The target is the chaperone modulatory protein CbpM from Methylococcales.

Target sequence: MLQEKVFTGVILDENFRITLVEVCRIFEVSAERVIELVDQGVLEPQGGPEPTQWWFDAVAFERLRTALRLAQDLGVNPPGAALVLDLLEELRRTRR

Starting nanobody, numbered sequentially along the chain: QVQLQESGGGLVQPGGSLRLSCAASGFTFSSYFMYWVRQAPEKGLEWVSTISDDGSETYYADSVKGRFTVSRDNAKNTLYLQMNSLKPEDAAQYYCAKFDRDDSGDVVAYRGQGTQVTVSS

Structure prediction before any mutation:
Amino acid sequence: MLQEKVFTGVILDENFRITLVEVCRIFEVSAERVIELVDQGVLEPQGGPEPTQWWFDAVAFERLRTALRLAQDLGVNPPGAALVLDLLEELRRTRR
Amino acid sequence: QVQLQESGGGLVQPGGSLRLSCAASGFTFSSYFMYWVRQAPEKGLEWVSTISDDGSETYYADSVKGRFTVSRDNAKNTLYLQMNSLKPEDAAQYYCAKFDRDDSGDVVAYRGQGTQVTVSS
């Protein structure tokens, strides 16, 4: 019997890498949507300047997941999501 | 329902090899990137390897590069991890995983029950 387990942050270390193509497949979003989120400061890609050269780490993965839930559940636009995510990370940093 | 079943774990001496398998069913296996993750006692989950849906792209954590090889056989719905030159620090419960969306549209991970790898000193 399959034990189905849902957990956040399945990838725990800084070596995790994911490309734009994989992000689009996992989150079922267009590349244009992801590029907009990068332009609005929601996501910070690594690698080269072209989207085909980008990769994202675990932090960016979790930021994207959260930003899409903010849009879906609360109607928060990308600039608002960037602000919320930055504030949440600041709070977590000061309370650790 | 999505099912992932890992196998092939066991006891091995340092420097030895093991091959893990993950049998998949209940979804279109060939359409998903697959992941290997591991968890040692009293530690969090650690990403080990990723393989693309068609198997053309593979990625590894620095701690396992050159020693581990991920592969897949989409005709058999099976994911593999060949582990060579095993070290005591590789001892862990190994899980195969995939991402998917839940009923609310959130992105979640699915994993199997895992298979234990033990490296004797």

All structures and binding effects here were computed, not measured, and may be mistaken.

The first step put serine in place of the binder's Phe33 and leucine in place of Phe99, which would seem to have lowered predicted affinity. Phe33, in CDR1, had rested against target Glu22 and Arg25, and Phe99, in CDR3, against target Ile11, Ile26 and Phe61. The variant could not be placed reliably. Lost aromatic packing was a plausible cause, and the starting nanobody remained the working design.

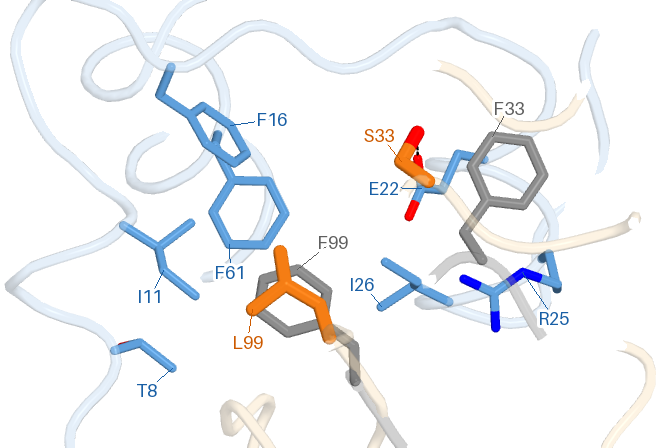
Serine at 33 and leucine at 99 near target Glu22, Arg25 and Phe61, with old side chains gray, new ones orange and target residues blue. Each close-up shows one of several predicted models, with close polar atoms joined by dashes; only those that persist from model to model count as bonds in the text.

Next came glutamine in place of Phe33 and arginine in place of Ser104, and the prediction read as a probable loss in affinity. Ser104, in CDR3, had hydrogen-bonded to target Arg69 and, through its backbone, to target Gln72. Arginine may have brought like charges together, but no dependable pose showed this. Neither mutation was kept.

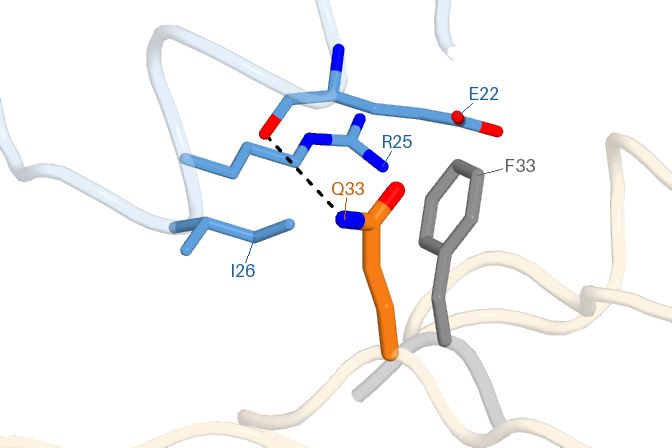
Glutamine in place of Phe33, near target Glu22, Arg25 and Ile26.

Our model suggested that glutamate in place of Phe33 greatly hindered recognition of the target. The new contacts were uncertain, but a ring lying against target Glu22 and Arg25 had become an acid. Any attraction to the arginine was perhaps outweighed by lost packing and repulsion from the glutamate.

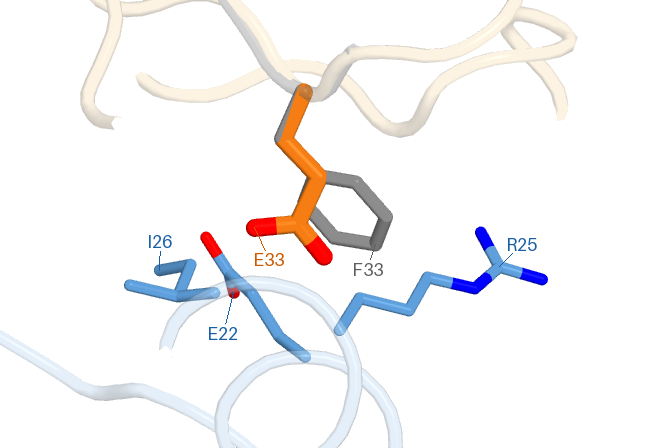
Glutamate in place of Phe33, laid onto the earlier pose beside target Glu22 and Arg25.

What isoleucine in place of Phe99 and methionine in place of Val107 did to predicted binding was weaken it. Val107, in CDR3, had nestled against target Phe27 and Arg65. Both replacements were hydrophobic, yet no clear pose emerged, suggesting that shape mattered as well as oiliness at one or both sites.

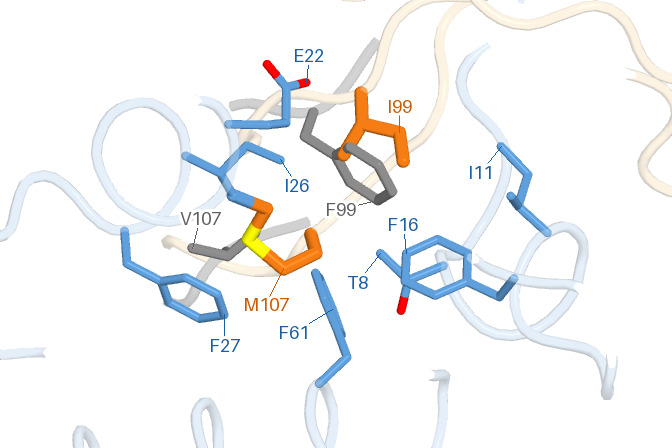
Isoleucine at 99 and methionine at 107, near target Ile26, Phe27 and Phe61.

For this binder, tyrosine in place of both Ser104 and Val107 was predicted to hinder binding severely. The small original residues had sat against target Arg69 and Phe27, respectively. Two bulky rings may have crowded the loop, although their positions could not be established.

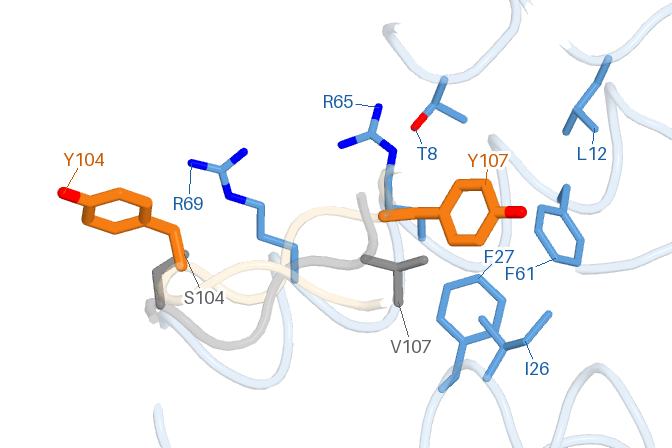
Tyrosines at 104 and 107, near target Phe27, Arg65 and Arg69.

With asparagine in place of Phe33 and serine in place of Tyr35, the computed consequence for complex formation was a large loss. Both CDR1 residues had engaged target Glu22, one by packing and the other by a hydrogen bond. Shorter side chains probably could not reach as far, but the variant had no trustworthy pose.

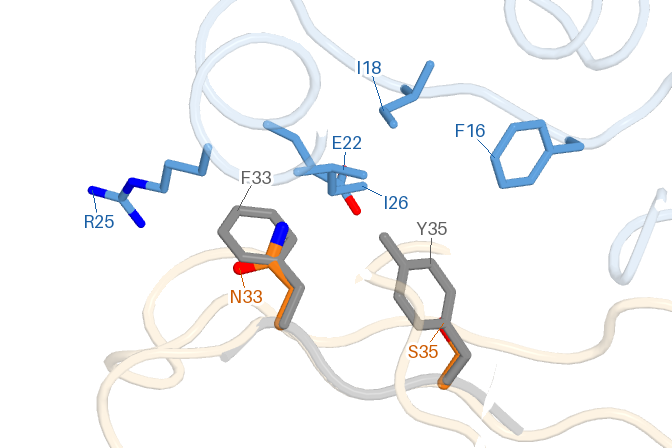
Asparagine at 33 and serine at 35, laid onto the earlier pose near target Glu22 and Arg25.

Glutamate in place of Thr50 and tryptophan in place of Ala109 appeared to leave modelled affinity lower. Thr50, in CDR2, had only grazed target Glu22, while Ala109, in CDR3, brushed target Lys5 and Val6. Charge repulsion or excess bulk could have been responsible, and without a settled pose neither could be singled out.

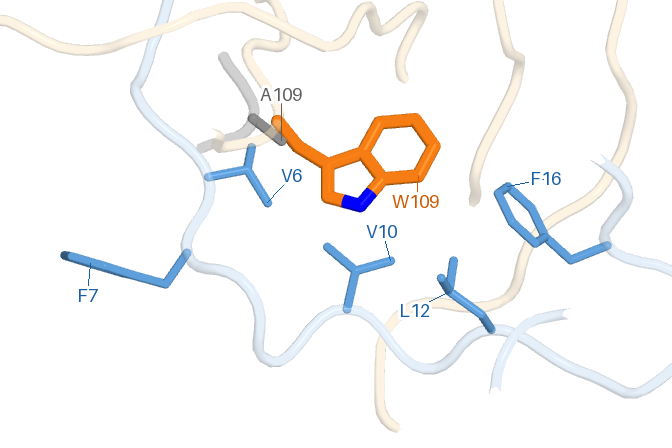
Tryptophan in place of Ala109, near target Val6, Phe7 and Leu12.

My read of the prediction for tyrosine in place of Arg101 was a probable steep drop in affinity. This CDR3 arginine had formed a salt bridge with target Glu28 and a hydrogen bond to the backbone of target Phe27. The tyrosine's contacts were unresolved, but a neutral ring cannot supply that charge pairing.

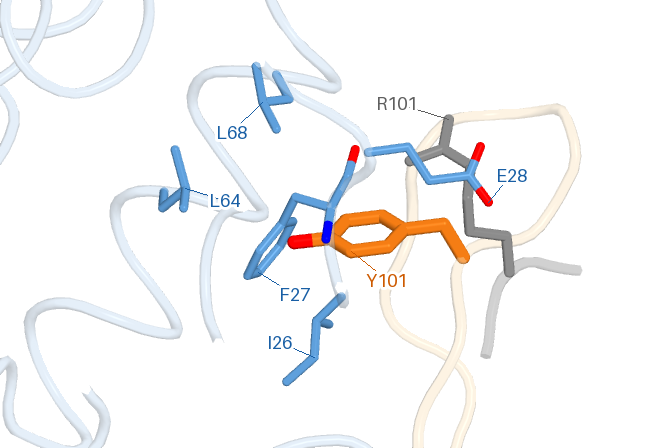
Tyrosine in place of Arg101, laid onto the earlier pose near target Phe27 and Glu28.

The model indicated that asparagine in place of Arg101, with serine in place of Gly105, badly impaired recognition. Gly105 had lain at the edge of target Gln72. No reliable complex was found, and the result fitted a need for arginine's reach and charge, although the second mutation may have contributed.

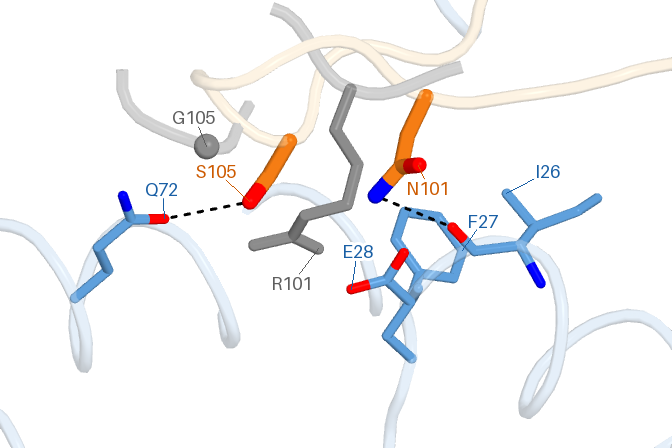
Asparagine at 101 and serine at 105, near target Phe27, Glu28 and Gln72.

The effect of phenylalanine in place of Tyr35 was to weaken predicted binding sharply. This mutation removed only the hydroxyl, the group able to hydrogen-bond to target Glu22. With the ring retained and the pose nonetheless in doubt, that bond looked important.

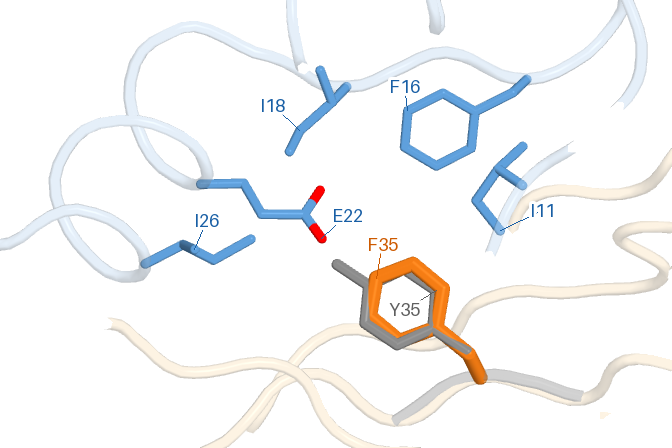
Phenylalanine in place of Tyr35, laid onto the earlier pose near target Phe16 and Glu22.

Phenylalanine in place of Tyr35, combined with alanine in place of Ser104, was expected to hinder binding greatly. The hydroxyls that had faced target Glu22 and Arg69 were both gone, and the placement was uncertain. Since the Tyr35 mutation had been very costly alone, this step said little about Ser104.

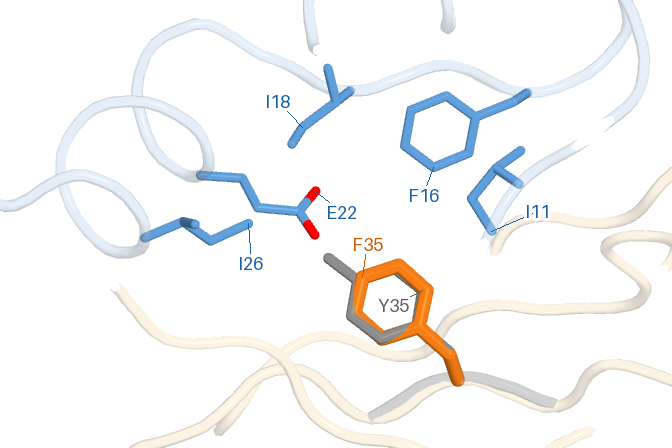
Phenylalanine at 35 in the double variant, laid onto the earlier pose near target Ile18 and Glu22.

For isoleucine in place of Gly105, the modelled consequence was a large loss in complex formation. The glycine's faint contact with target Gln72 did not explain this, and the variant gave no firm pose. Glycine permits backbone turns that branched residues resist, so the CDR3 loop may have needed its flexibility or small size.

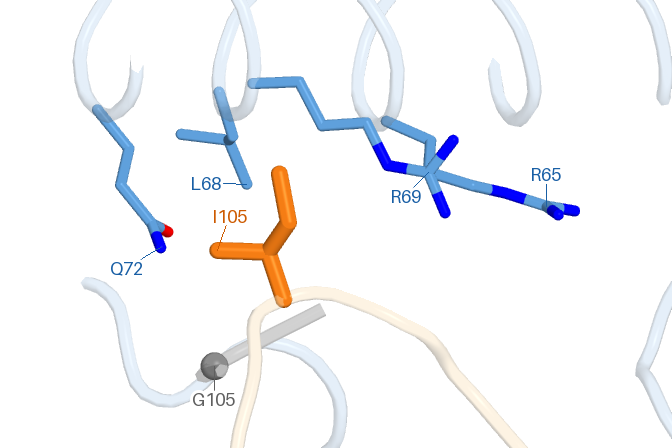
Isoleucine in place of Gly105, near target Leu68, Arg69 and Gln72.

It seemed that leucine in place of Phe33 left predicted affinity far lower. No convincing arrangement replaced the ring's packing against target Glu22 and Arg25. Alongside the polar replacements, this suggested that hydrophobicity alone was insufficient and that a flat aromatic face suited those long side chains.

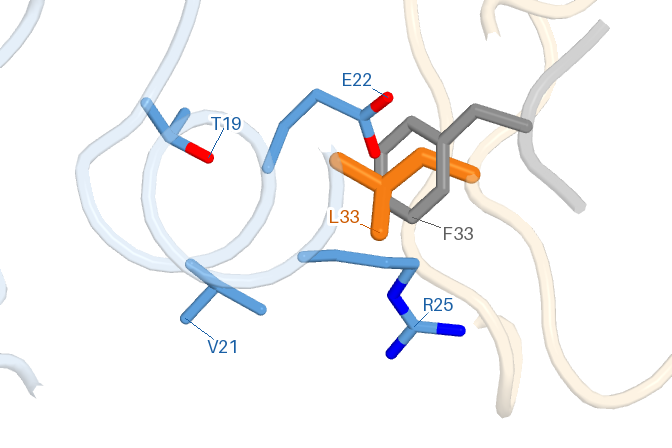
Leucine in place of Phe33, near target Val21, Glu22 and Arg25.

Tryptophan in place of Val107 with glutamate in place of Tyr110 read as a probable large loss in computed affinity. Tyr110 had only skimmed target Glu4 and Lys5. Tryptophan may have been too big for the valine's site by target Phe27, but the pose was undetermined and the two effects were not separated.

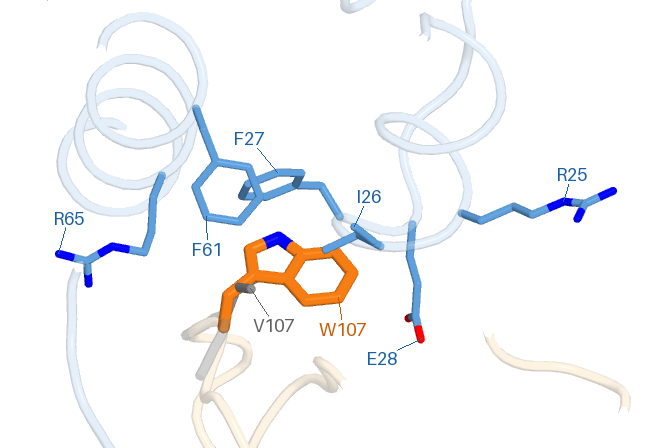
Tryptophan in place of Val107, laid onto the earlier pose near target Phe27 and Arg65.

Our model suggested that aspartate in place of Val107 strongly hindered recognition. Target Arg65 offered a possible salt bridge, but no credible pose supported one. Burying a charge against target Phe27 would be costly, and all the variants at this position fitted a preference for a compact nonpolar residue.

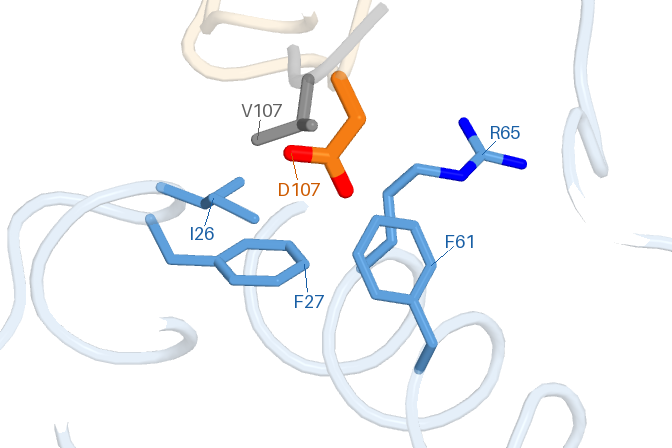
Aspartate in place of Val107, laid onto the earlier pose near target Phe27, Phe61 and Arg65.

What phenylalanine in place of Tyr59 did to predicted binding was leave it about as it was. The CDR2 tyrosine had scarcely reached target Thr19, whereas phenylalanine packed against it. Neither the hydroxyl nor the closer contact seemed to matter much, and the working design was still the starting sequence.

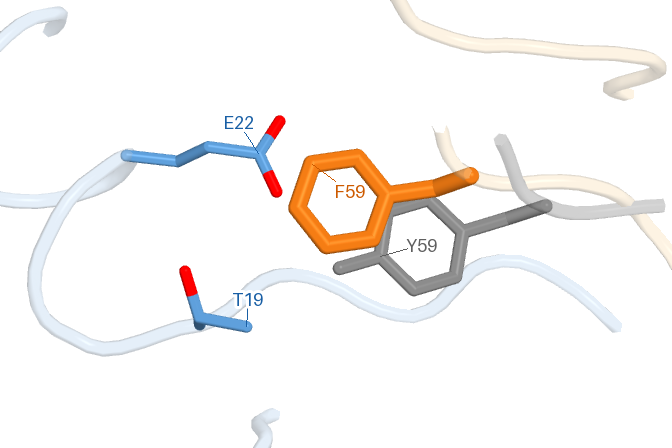
Phenylalanine in place of Tyr59, near target Thr19 and Glu22.

For this binder, glutamine in place of Val108 and leucine in place of Ala109 were predicted to help binding greatly. The original CDR3 pair had made only glancing contact around target Lys5 and Val6. Now Gln108 lay against target Lys5, while Leu109 packed against target Ile11 and formed a backbone-to-backbone hydrogen bond with target Val6. The binder's framework Trp47 also gained contact with target Arg17.

The longer side chains may have helped seat the target's N-terminal stretch alongside CDR3, allowing the backbones to pair. Neither mutation was tested alone, so the credit belonged to the pair, and both entered the working design.

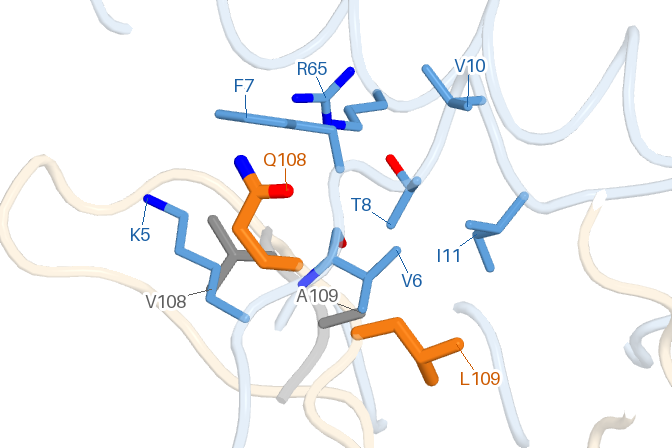
Glutamine at 108 and leucine at 109, near target Lys5, Val6 and Ile11.

With threonine in place of Tyr59, the computed consequence for complex formation was a gain. In the updated working design, Tyr59 had rested on target Thr19, whereas threonine made no persistent target contact. The contacts therefore did not explain the gain, though threonine's general preference for beta strands may have played a part. The mutation was carried forward.

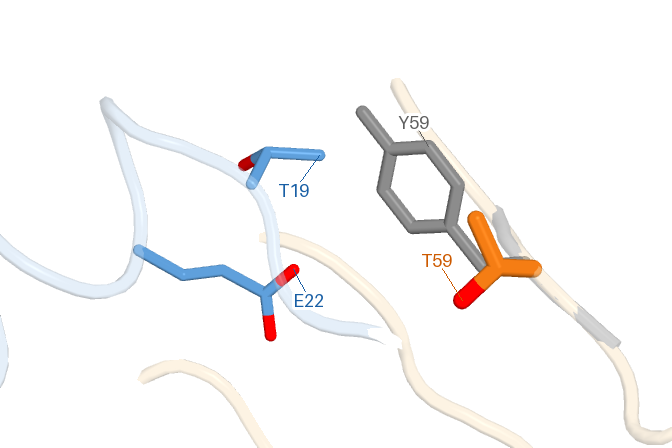
Threonine in place of Tyr59, near target Thr19 and Glu22.

Leucine in place of Tyr35 and tyrosine in place of Asp53 would seem to have lowered predicted affinity. Leu35 lost the hydrogen bond to target Glu22 and only brushed target Phe16. In CDR2, Tyr53 traded a salt bridge with target Arg25 for a hydrogen bond and packing against the same residue, while the binder's Phe99 gained contact with target Thr8. These additions apparently did not repay the lost polar interactions, and neither mutation was kept.

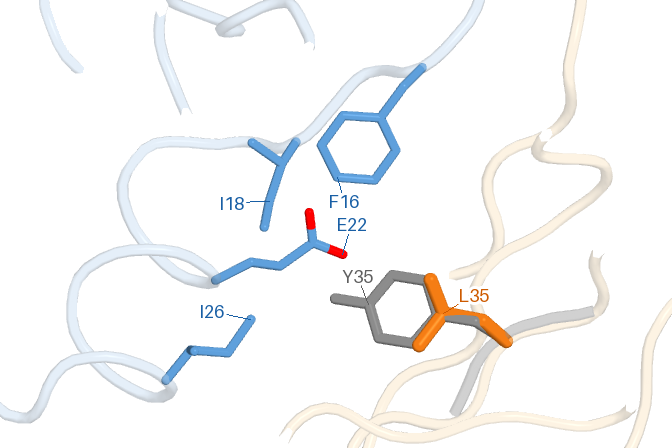
Leucine in place of Tyr35, near target Phe16, Ile18 and Glu22.

The best design overall carried threonine in place of Tyr59, glutamine in place of Val108 and leucine in place of Ala109. It was predicted to bind far better than the start, with moderate confidence in its modelled interface.

Final sequence: QVQLQESGGGLVQPGGSLRLSCAASGFTFSSYFMYWVRQAPEKGLEWVSTISDDGSETTYADSVKGRFTVSRDNAKNTLYLQMNSLKPEDAAQYYCAKFDRDDSGDVQLYRGQGTQVTVSS

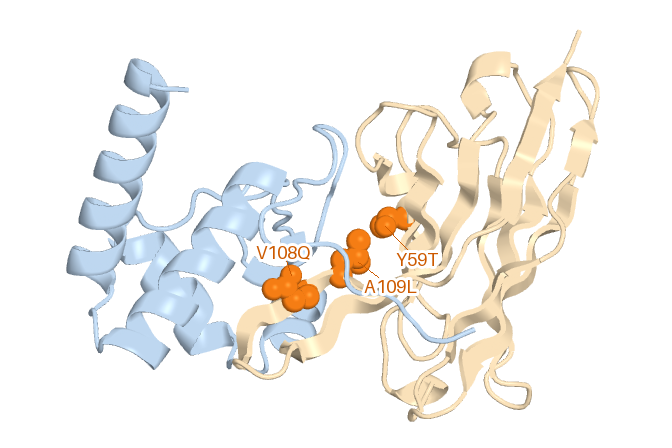
The whole final complex, with the target pale blue, the binder pale orange and side chains that differ from the start as orange spheres.

Against this target, the predictions favored an aromatic ring at binder position 33, lying on target Glu22 and Arg25, and a tyrosine at 35 to hydrogen-bond to that glutamate. They favored arginine at 101 for target Glu28 and the Phe27 backbone, glycine at 105, and a compact valine at 107 against target Ile26 and Phe27. The best design also retained Phe99 on the hydrophobic patch of target Phe16, Ile26 and Phe61, and Asp53 opposite target Arg25, although each was changed only alongside another mutation.

The largest predicted gain came from glutamine at 108 and leucine at 109 together, along the target's N-terminal stretch. In the final model, the binder's Asp102, Tyr110 and Arg111 also engaged that stretch, while Ser104 no longer made a steady contact. At 59, threonine was preferred to tyrosine. The predictions argued against removing the ring at 33, the hydroxyl at 35 or the charge at 101, and against bulk at 105 or an acid at 107. Larger residues at 107 also fared poorly in every combination tried.